Client: The site on my target, the fatty acid synthesis enzyme FabZ (3-hydroxyacyl-[acyl-carrier-protein] dehydratase) from Actinomycetes, includes a tryptophan on a helix. What suits such a surface?

Target: MMTASAIKATLPHRFPMLLVDRVVELVPGERLTALKAVTCNEPWYRDVPDGAPEDAYGYPPVLLVESWCQAAGVLAAWDTPNPDVLSGQVMLFGGISGVRFHDQVLPGDVLEHRVRLIRALTDTVIFEGETLADGRTVVEIGRVVMATRPASELAAGGPVQAMSAG

Starting nanobody: QVQLQESGGGLVQPGGSLRLSCAASGSLSSISIMGWYRQTPGNQRELVATIFDDGFTLYADSLKGRFTISRENAENTVYLQMNSLKPEDTAIYYCKYSYFASGGIRESYWGQGTQVTVSS

Structure prediction before any mutation:
């Protein structure tokens, strides 16, 4: 089980955008299961007025996907086919497809991100998976592409945008 | 810059034990990952074990508890205790030090490697 310190050694994300609380299973090169607790005390709820109905506390879908992508980033860090290429690099979000939302996420839910490696290439990894809350699927993710690139490509103003793809 | 100094390799008979060590020096990070990888000729380096500042560890599945990684944070040193050694454990063993620098850039440093040979 990876706790916050180990996650912060693996991901560059920090408050308020570190959206993975624990890693409960990690099989390098294969799969990962991570947890994110959803609370009333999240920054995105700051403007929800008193007396608002429960569905006003829906966890933002883009952040649900971001949280899952950070979990995928942890798996990506552990089993690259060529570990010699990692120094001086940033991990970039390359794209996502096959996203299907099935249910709303509310404060009190614990997200269970399940991530599976589909393919690993020299500088690119591809994942699939889903997120559950209380045993029900809340989002399916058909494919996420993540890439590592030399930091010098970002300094040169290249077409690749740095993202918090985890 | 981070410099890594490995030691403890050598020739050992099957069933024997070795303890590798790796001391890190230079511009070290307060949050880092250290680990051991190994490489045979013609193959890529493969993970043996990793350890975090807080003592969390991961091992390659094939090792079946024969290897133990440990870390002394005060001395920035990582150890690999290798027991019940087999001929297939023969490889060059490399220490790795890794962390995230500002801007989300992963920095990785490798030692020069230490040879472990398991043969009669």
């Amino acid at each position: 089980m990876m706790t916050a310190s180990a996650i912060k050694a693996t991901l560059p994300h920090r408050f308020p955008m570190l959206l993975v609380d624990r890693v409960v299973e990690l099989v390098p090169g294969e799969r990962l299961t991570a947890l994110k607790a959803v609370t009333c005390n999240e920054p995105w709820y700051r403007d929800v007025p008193d007396g608002a109905p429960e569905d006003a506390y829906g966890y933002p879908p883009v952040l649900l996907v971001e949280s899952w992508c950070q979990a995928a980033g942890v798996l990506a860090a552990w089993d690259t086919p060529n570990p010699d290429v990692l120094s001086g690099q940033v991990m970039l979000f390359g794209g996502i497809s096959g996203v299907r939302f099935h249910d709303q996420v509310l404060p009190g839910d614990v997200l269970e991100h399940r991530v599976r490696l589909i393919r690993a290439l020299t500088d690119t990894v591809i994942f699939e998976g889903e997120t559950l809350a209380d045993g029900r699927t809340v989002v399916e993710i058909g494919r996420v592409v993540m890439a590592t690139r030399p930091a010098s490509e970002l300094a040169a103003g290249g077409p690749v945008q740095a993202m918090s793809a985890g | 810059q981070v410099q890594l100094q490995e030691s403890g390799g050598g020739l050992v008979q099957p069933g024997g034990s070795l303890r590798l060590s790796c001391a890190a020096s230079g511009s070290l990070s307060s949050i880092s990952i250290m680990g051991w990888y190994r490489q045979t000729p013609g193959n890529q380096r493969e993970l043996v074990a990793t350890i975090f500042d807080d003592g969390f560890t991961l091992y390659a599945d094939s090792l079946k508890g024969r290897f133990t990684i440990s870390r002394e944070n005060a001395e920035n040193t990582v150890y690999l205790q290798m027991n019940s050694l087999k001929p297939e454990d023969t490889a060059i063993y490399y220490c790795k030090y890794s962390y995230f620098a500002s801007g989300g850039i992963r920095e990785s440093y490798w030692g020069q490697g230490t040879q472990v040979t398991v043969s009669s």

Consultant: Every structure and outcome here is a model's prediction, not an experimental measurement. The tryptophan is the target's Trp78, numbering each chain sequentially rather than by an antibody scheme. Each variant is compared with the reference, the best design so far.

Client: What does R106H do in CDR3?

Consultant: The starting nanobody has no reliable pose, so its Arg106 has no assignable partners. The variant underperforms in silico and is equally hard to place.

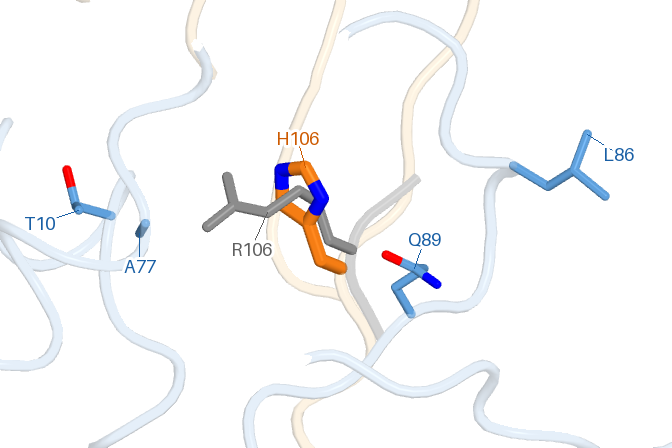
R106H near target Thr10 and Gln89, with the old side chain gray, the new one orange and target residues blue. Throughout, dashed lines are the polar contacts of just the one model drawn; some don't hold up in repeat predictions, and the text doesn't count them.

Client: And R106N, a small amide there?

Consultant: It also underperforms the start. With neither pose settled, contacts cannot say why.

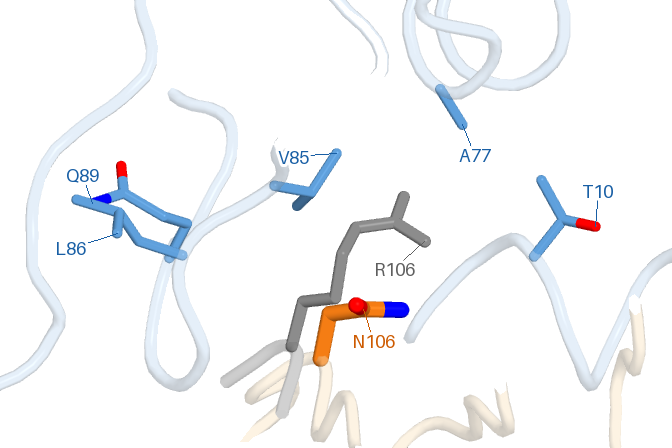
R106N near target Thr10, Leu86 and Gln89.

Client: What about I33R/S108G, in CDR1 and CDR3?

Consultant: Neither original residue has known contacts. Adding a charge and a flexible glycine gives a design that underperforms, still without a dependable pose.

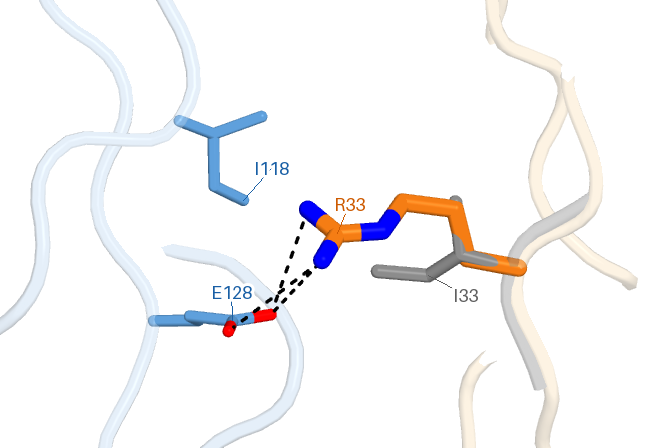
I33R near target Ile118 and Glu128, with the old binder laid onto the new pose.

Client: How does F56E/K96G fare?

Consultant: The binder's Phe56 in CDR2 and Lys96 in CDR3 likewise lack defined partners. The pair underperforms, and docking remains uncertain.

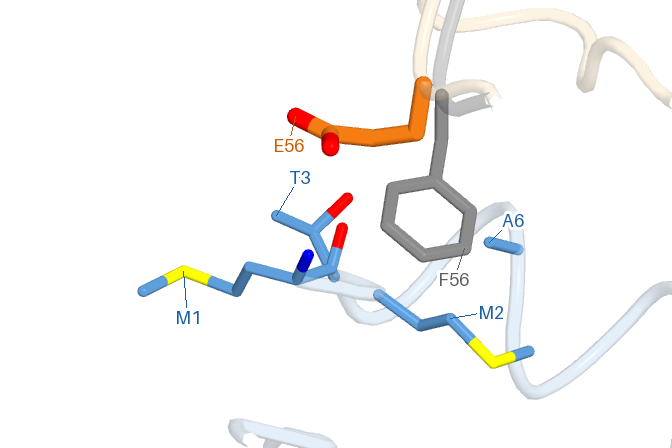
F56E near target Met1, Met2 and Ala6.

Client: Suppose CDR3 gains a ring, with G104Y?

Consultant: Gly104 has no established contacts. Tyrosine underperforms in silico and yields no trustworthy interface, so the start remains the reference.

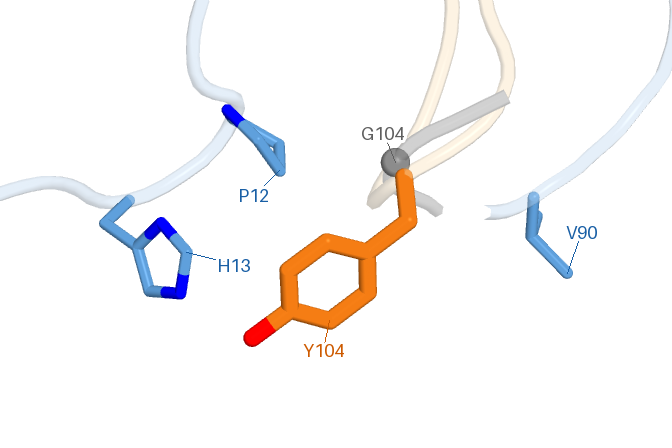
G104Y near target Pro12, His13 and Val90.

Client: And F100M, in the same loop?

Consultant: Phe100's partners are unknown too. This variant outperforms the start by a wide margin and becomes the reference. A convincing pose appears, with the binder's Met100 against target Leu11 and Pro12. A flexible, nonpolar chain probably fits this loop where a rigid ring cannot.

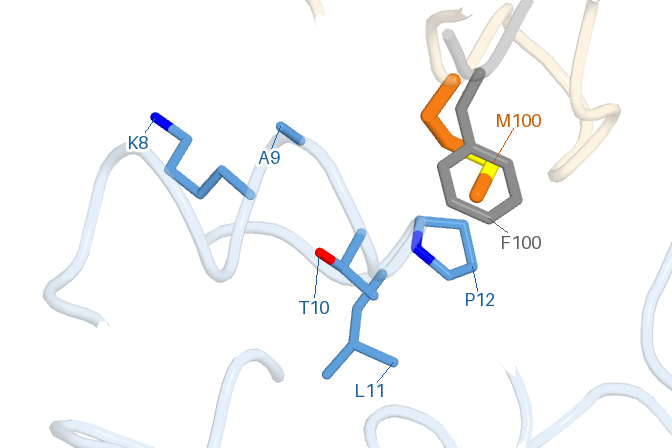
F100M near target Leu11 and Pro12.

Client: What happens with F56Y/M100Q?

Consultant: In the reference, the binder's Phe56 rests on target Met1 and Met2, and its Met100 on target Leu11 and Pro12. The variant underperforms badly. The pose becomes unreliable again, though this pair alone cannot show which substitution is responsible.

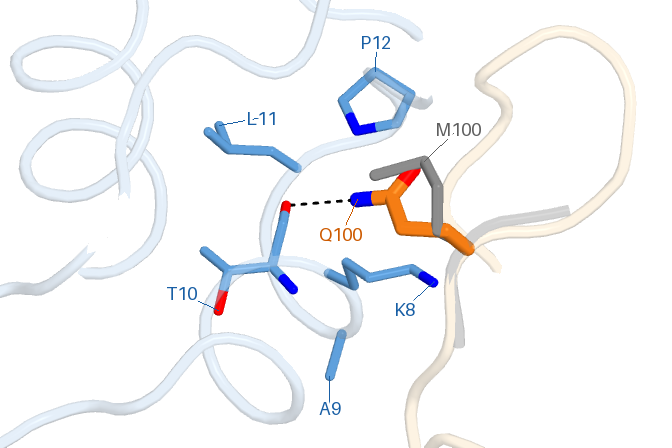
M100Q near target Leu11 and Pro12.

Client: And F52H/F56Y, both in CDR2?

Consultant: The binder's Phe52 lies against target Met2, Ala6, Ala9 and Trp78, while its Phe56 covers the target's opening methionines. This combination heavily underperforms, and no firm pose survives. A smaller, more polar histidine may suit that greasy patch poorly, but its effect is not isolated.

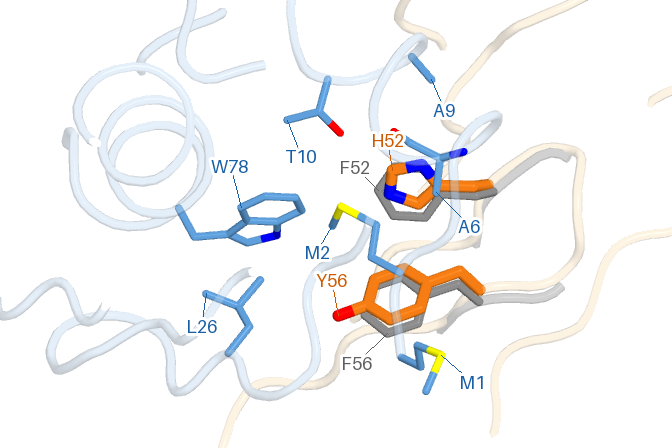
F52H/F56Y near target Met1, Met2, Ala6, Ala9 and Trp78.

Client: What about M100V?

Consultant: It shortens the side chain touching target Leu11 and Pro12, and it underperforms by a long way. Valine still meets both and adds target Thr10, but the binder's Phe52 loses target Ala9. A short, branched residue may reach the patch only at the expense of packing elsewhere.

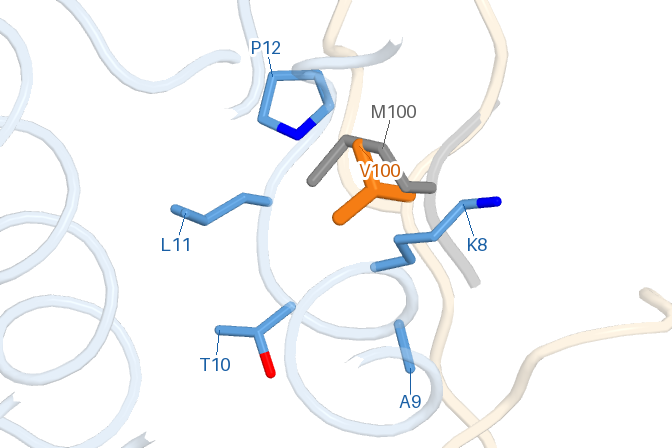
M100V near target Thr10, Leu11 and Pro12.

Client: And M100Q alone?

Consultant: Here the residue on target Leu11 and Pro12 keeps roughly its length but turns polar. The variant greatly underperforms, with no credible pose. Burying an amide against nonpolar groups is probably costly, and this substitution could by itself account for the F56Y/M100Q result.

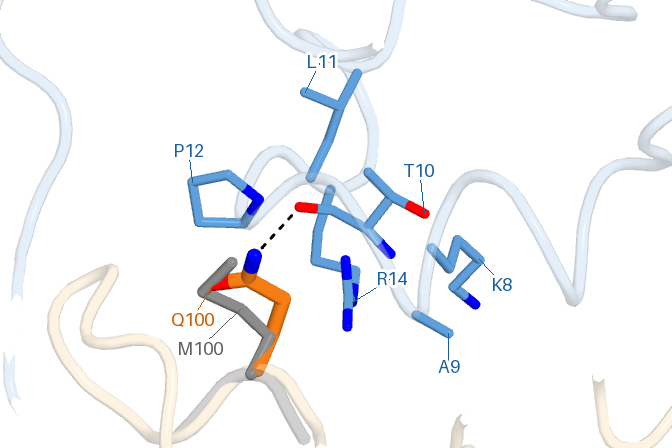
M100Q near target Leu11, Pro12 and Arg14.

Client: How does R106M/E107R do in CDR3?

Consultant: The binder's Arg106 hydrogen-bonds to the backbone of target Ala9 and Thr10, and its own backbone pairs with target Gly88 and Gln89. Its neighbor Glu107 hydrogen-bonds to target Ser87. The variant underperforms severely in silico.

Met106 touches target Leu86 and keeps only the Gly88 backbone bond, while Arg107 finds no stable partner. The binder's Phe56 gains target Leu26, but its Asp54 and Ile105 lose target Ser5 and Val90, respectively. Methionine cannot replace arginine's hydrogen bonds, a plausible cost, though either substitution may contribute.

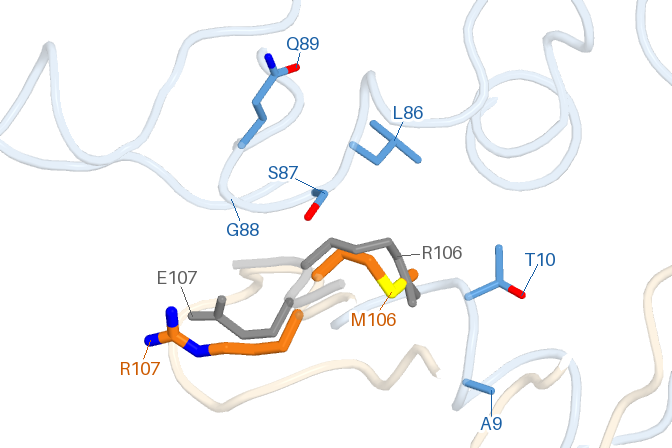
R106M/E107R near target Ala9, Thr10, Ser87, Gly88 and Gln89.

Client: What of F56Y/E107F?

Consultant: The binder's Phe56 sits on target Met1 and Met2, and its Glu107 bonds to target Ser87. This pair outperforms the reference and takes its place.

Tyr56 keeps both methionines, and Phe107 lies on target Ser87 and Gly88. Nearby contacts rearrange: the binder's Leu47 reaches target Trp78, its Phe52 loses target Ala9, and its Asp54 trades target Ser5 for a hydrogen bond to the Thr3 backbone. Glycine leaves backbone exposed for a flat ring to cover, which may help, but the credit cannot be divided.

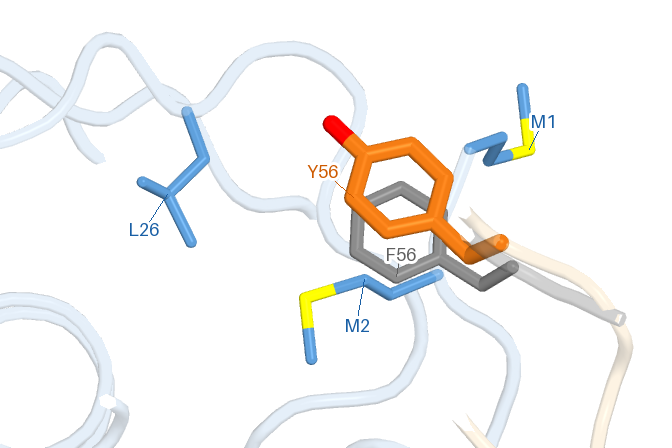
F56Y near target Met1, Met2 and Leu26.

Client: And T50V/D54M in CDR2?

Consultant: The binder's Thr50 contacts target Trp78, and its Asp54 hydrogen-bonds to target Thr3. The variant outperforms in silico, so both substitutions carry forward.

Val50 stays on the tryptophan, and Met54 settles on target Ser5 and Ala6. The binder's Ile33, Phe52 and Leu58 gain target Trp78, Ala9 and Pro28, respectively, while its Ile31 loses target Lys8 and its Leu47 leaves Trp78. Together, the nonpolar replacements seem to match these helices well enough to offset the lost hydrogen bonding.

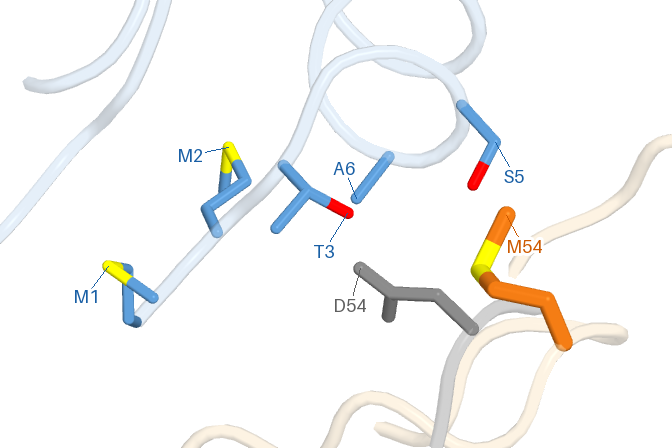
D54M near target Thr3, Ser5 and Ala6.

Client: What does F107T do?

Consultant: It removes the ring covering target Ser87 and Gly88, and the design underperforms sharply. Threonine only grazes Ser87, and the binder's Arg106 loses its bond to the target's Ala9 backbone. The ring likely provides packing and steadies its neighbor.

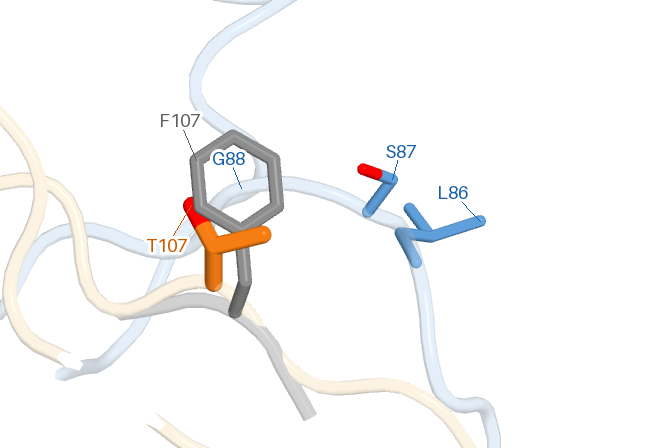
F107T near target Leu86, Ser87 and Gly88.

Client: And moving a hydroxyl, with F52Y/Y56F?

Consultant: The binder's Phe52 now touches target Ala6, Ala9 and Trp78, and its Tyr56 touches target Met1, Met2 and Ala6. The swap underperforms the reference. Both rings keep their partners, and Tyr52 even adds a hydrogen bond to target Thr10, so the contacts do not explain the decline.

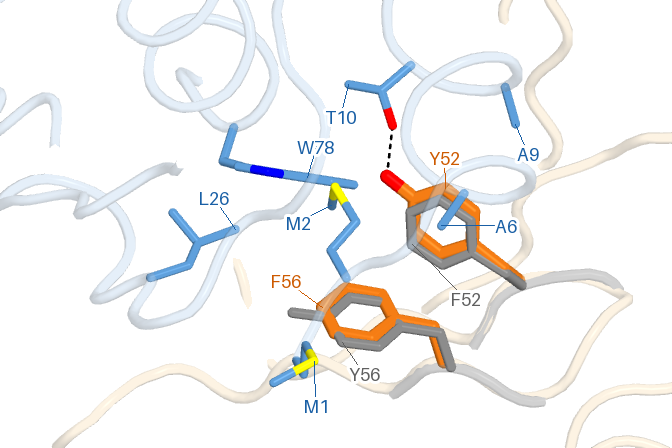
F52Y/Y56F near target Met1, Met2, Ala6, Thr10 and Trp78.

Client: What about M100P?

Consultant: Proline replaces the flexible chain on target Leu11 and Pro12, and the result underperforms by a large margin. It keeps both partners and adds target Ala9, but the pose shifts. The binder's Ile105 exchanges target Gly88 and Ala151 for Leu154, and its Asp61 loses target Val27. Proline's short, rigid ring probably forces CDR3 into a poorer fit.

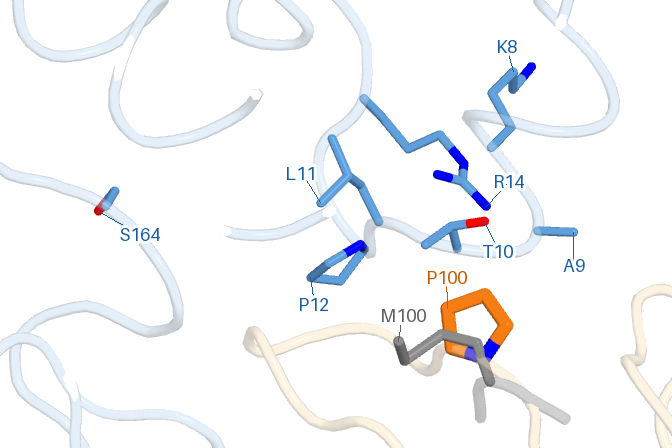
M100P near target Ala9, Leu11 and Pro12.

Client: Which design is best overall?

Consultant: The one carrying T50V/D54M/F56Y/F100M/E107F, which far outperforms the start in silico and has a confidently predicted interface.

Final nanobody: QVQLQESGGGLVQPGGSLRLSCAASGSLSSISIMGWYRQTPGNQRELVAVIFDMGYTLYADSLKGRFTISRENAENTVYLQMNSLKPEDTAIYYCKYSYMASGGIRFSYWGQGTQVTVSS

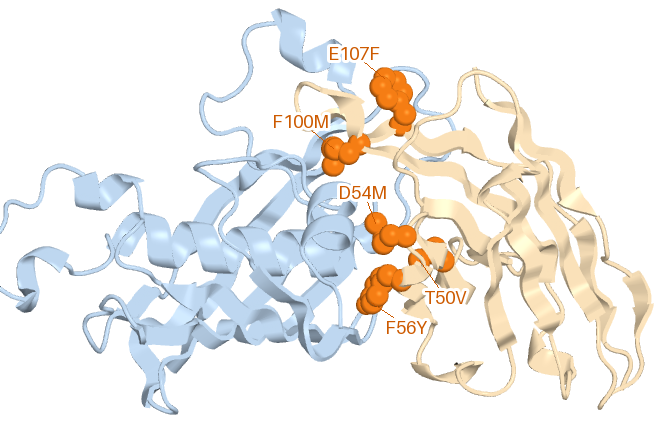
The whole final complex, with the target pale blue, the binder pale orange and side chains that differ from the start as orange spheres.

Client: So what does this target want from a binder?

Consultant: The predictions favor mostly nonpolar coverage. The binder's Ile33, Val50, Phe52 and Leu58 surround target Trp78, while its Met54 and Tyr56 extend over the target's first helix and opening methionines. Support for Val50, Met54 and Tyr56 comes only from paired substitutions.

In CDR3, they favor a flexible, nonpolar methionine at 100 for target Leu11 and Pro12, arginine at 106 to hydrogen-bond with the backbone of target Ala9 and Thr10, and an aromatic ring at 107 over target Ser87 and Gly88.

They disfavor phenylalanine, glutamine, valine or proline at binder position 100, threonine at 107, and the tested variants that replace the binder's Phe52 or Arg106. An added contact or hydrogen bond does not by itself promise stronger predicted binding.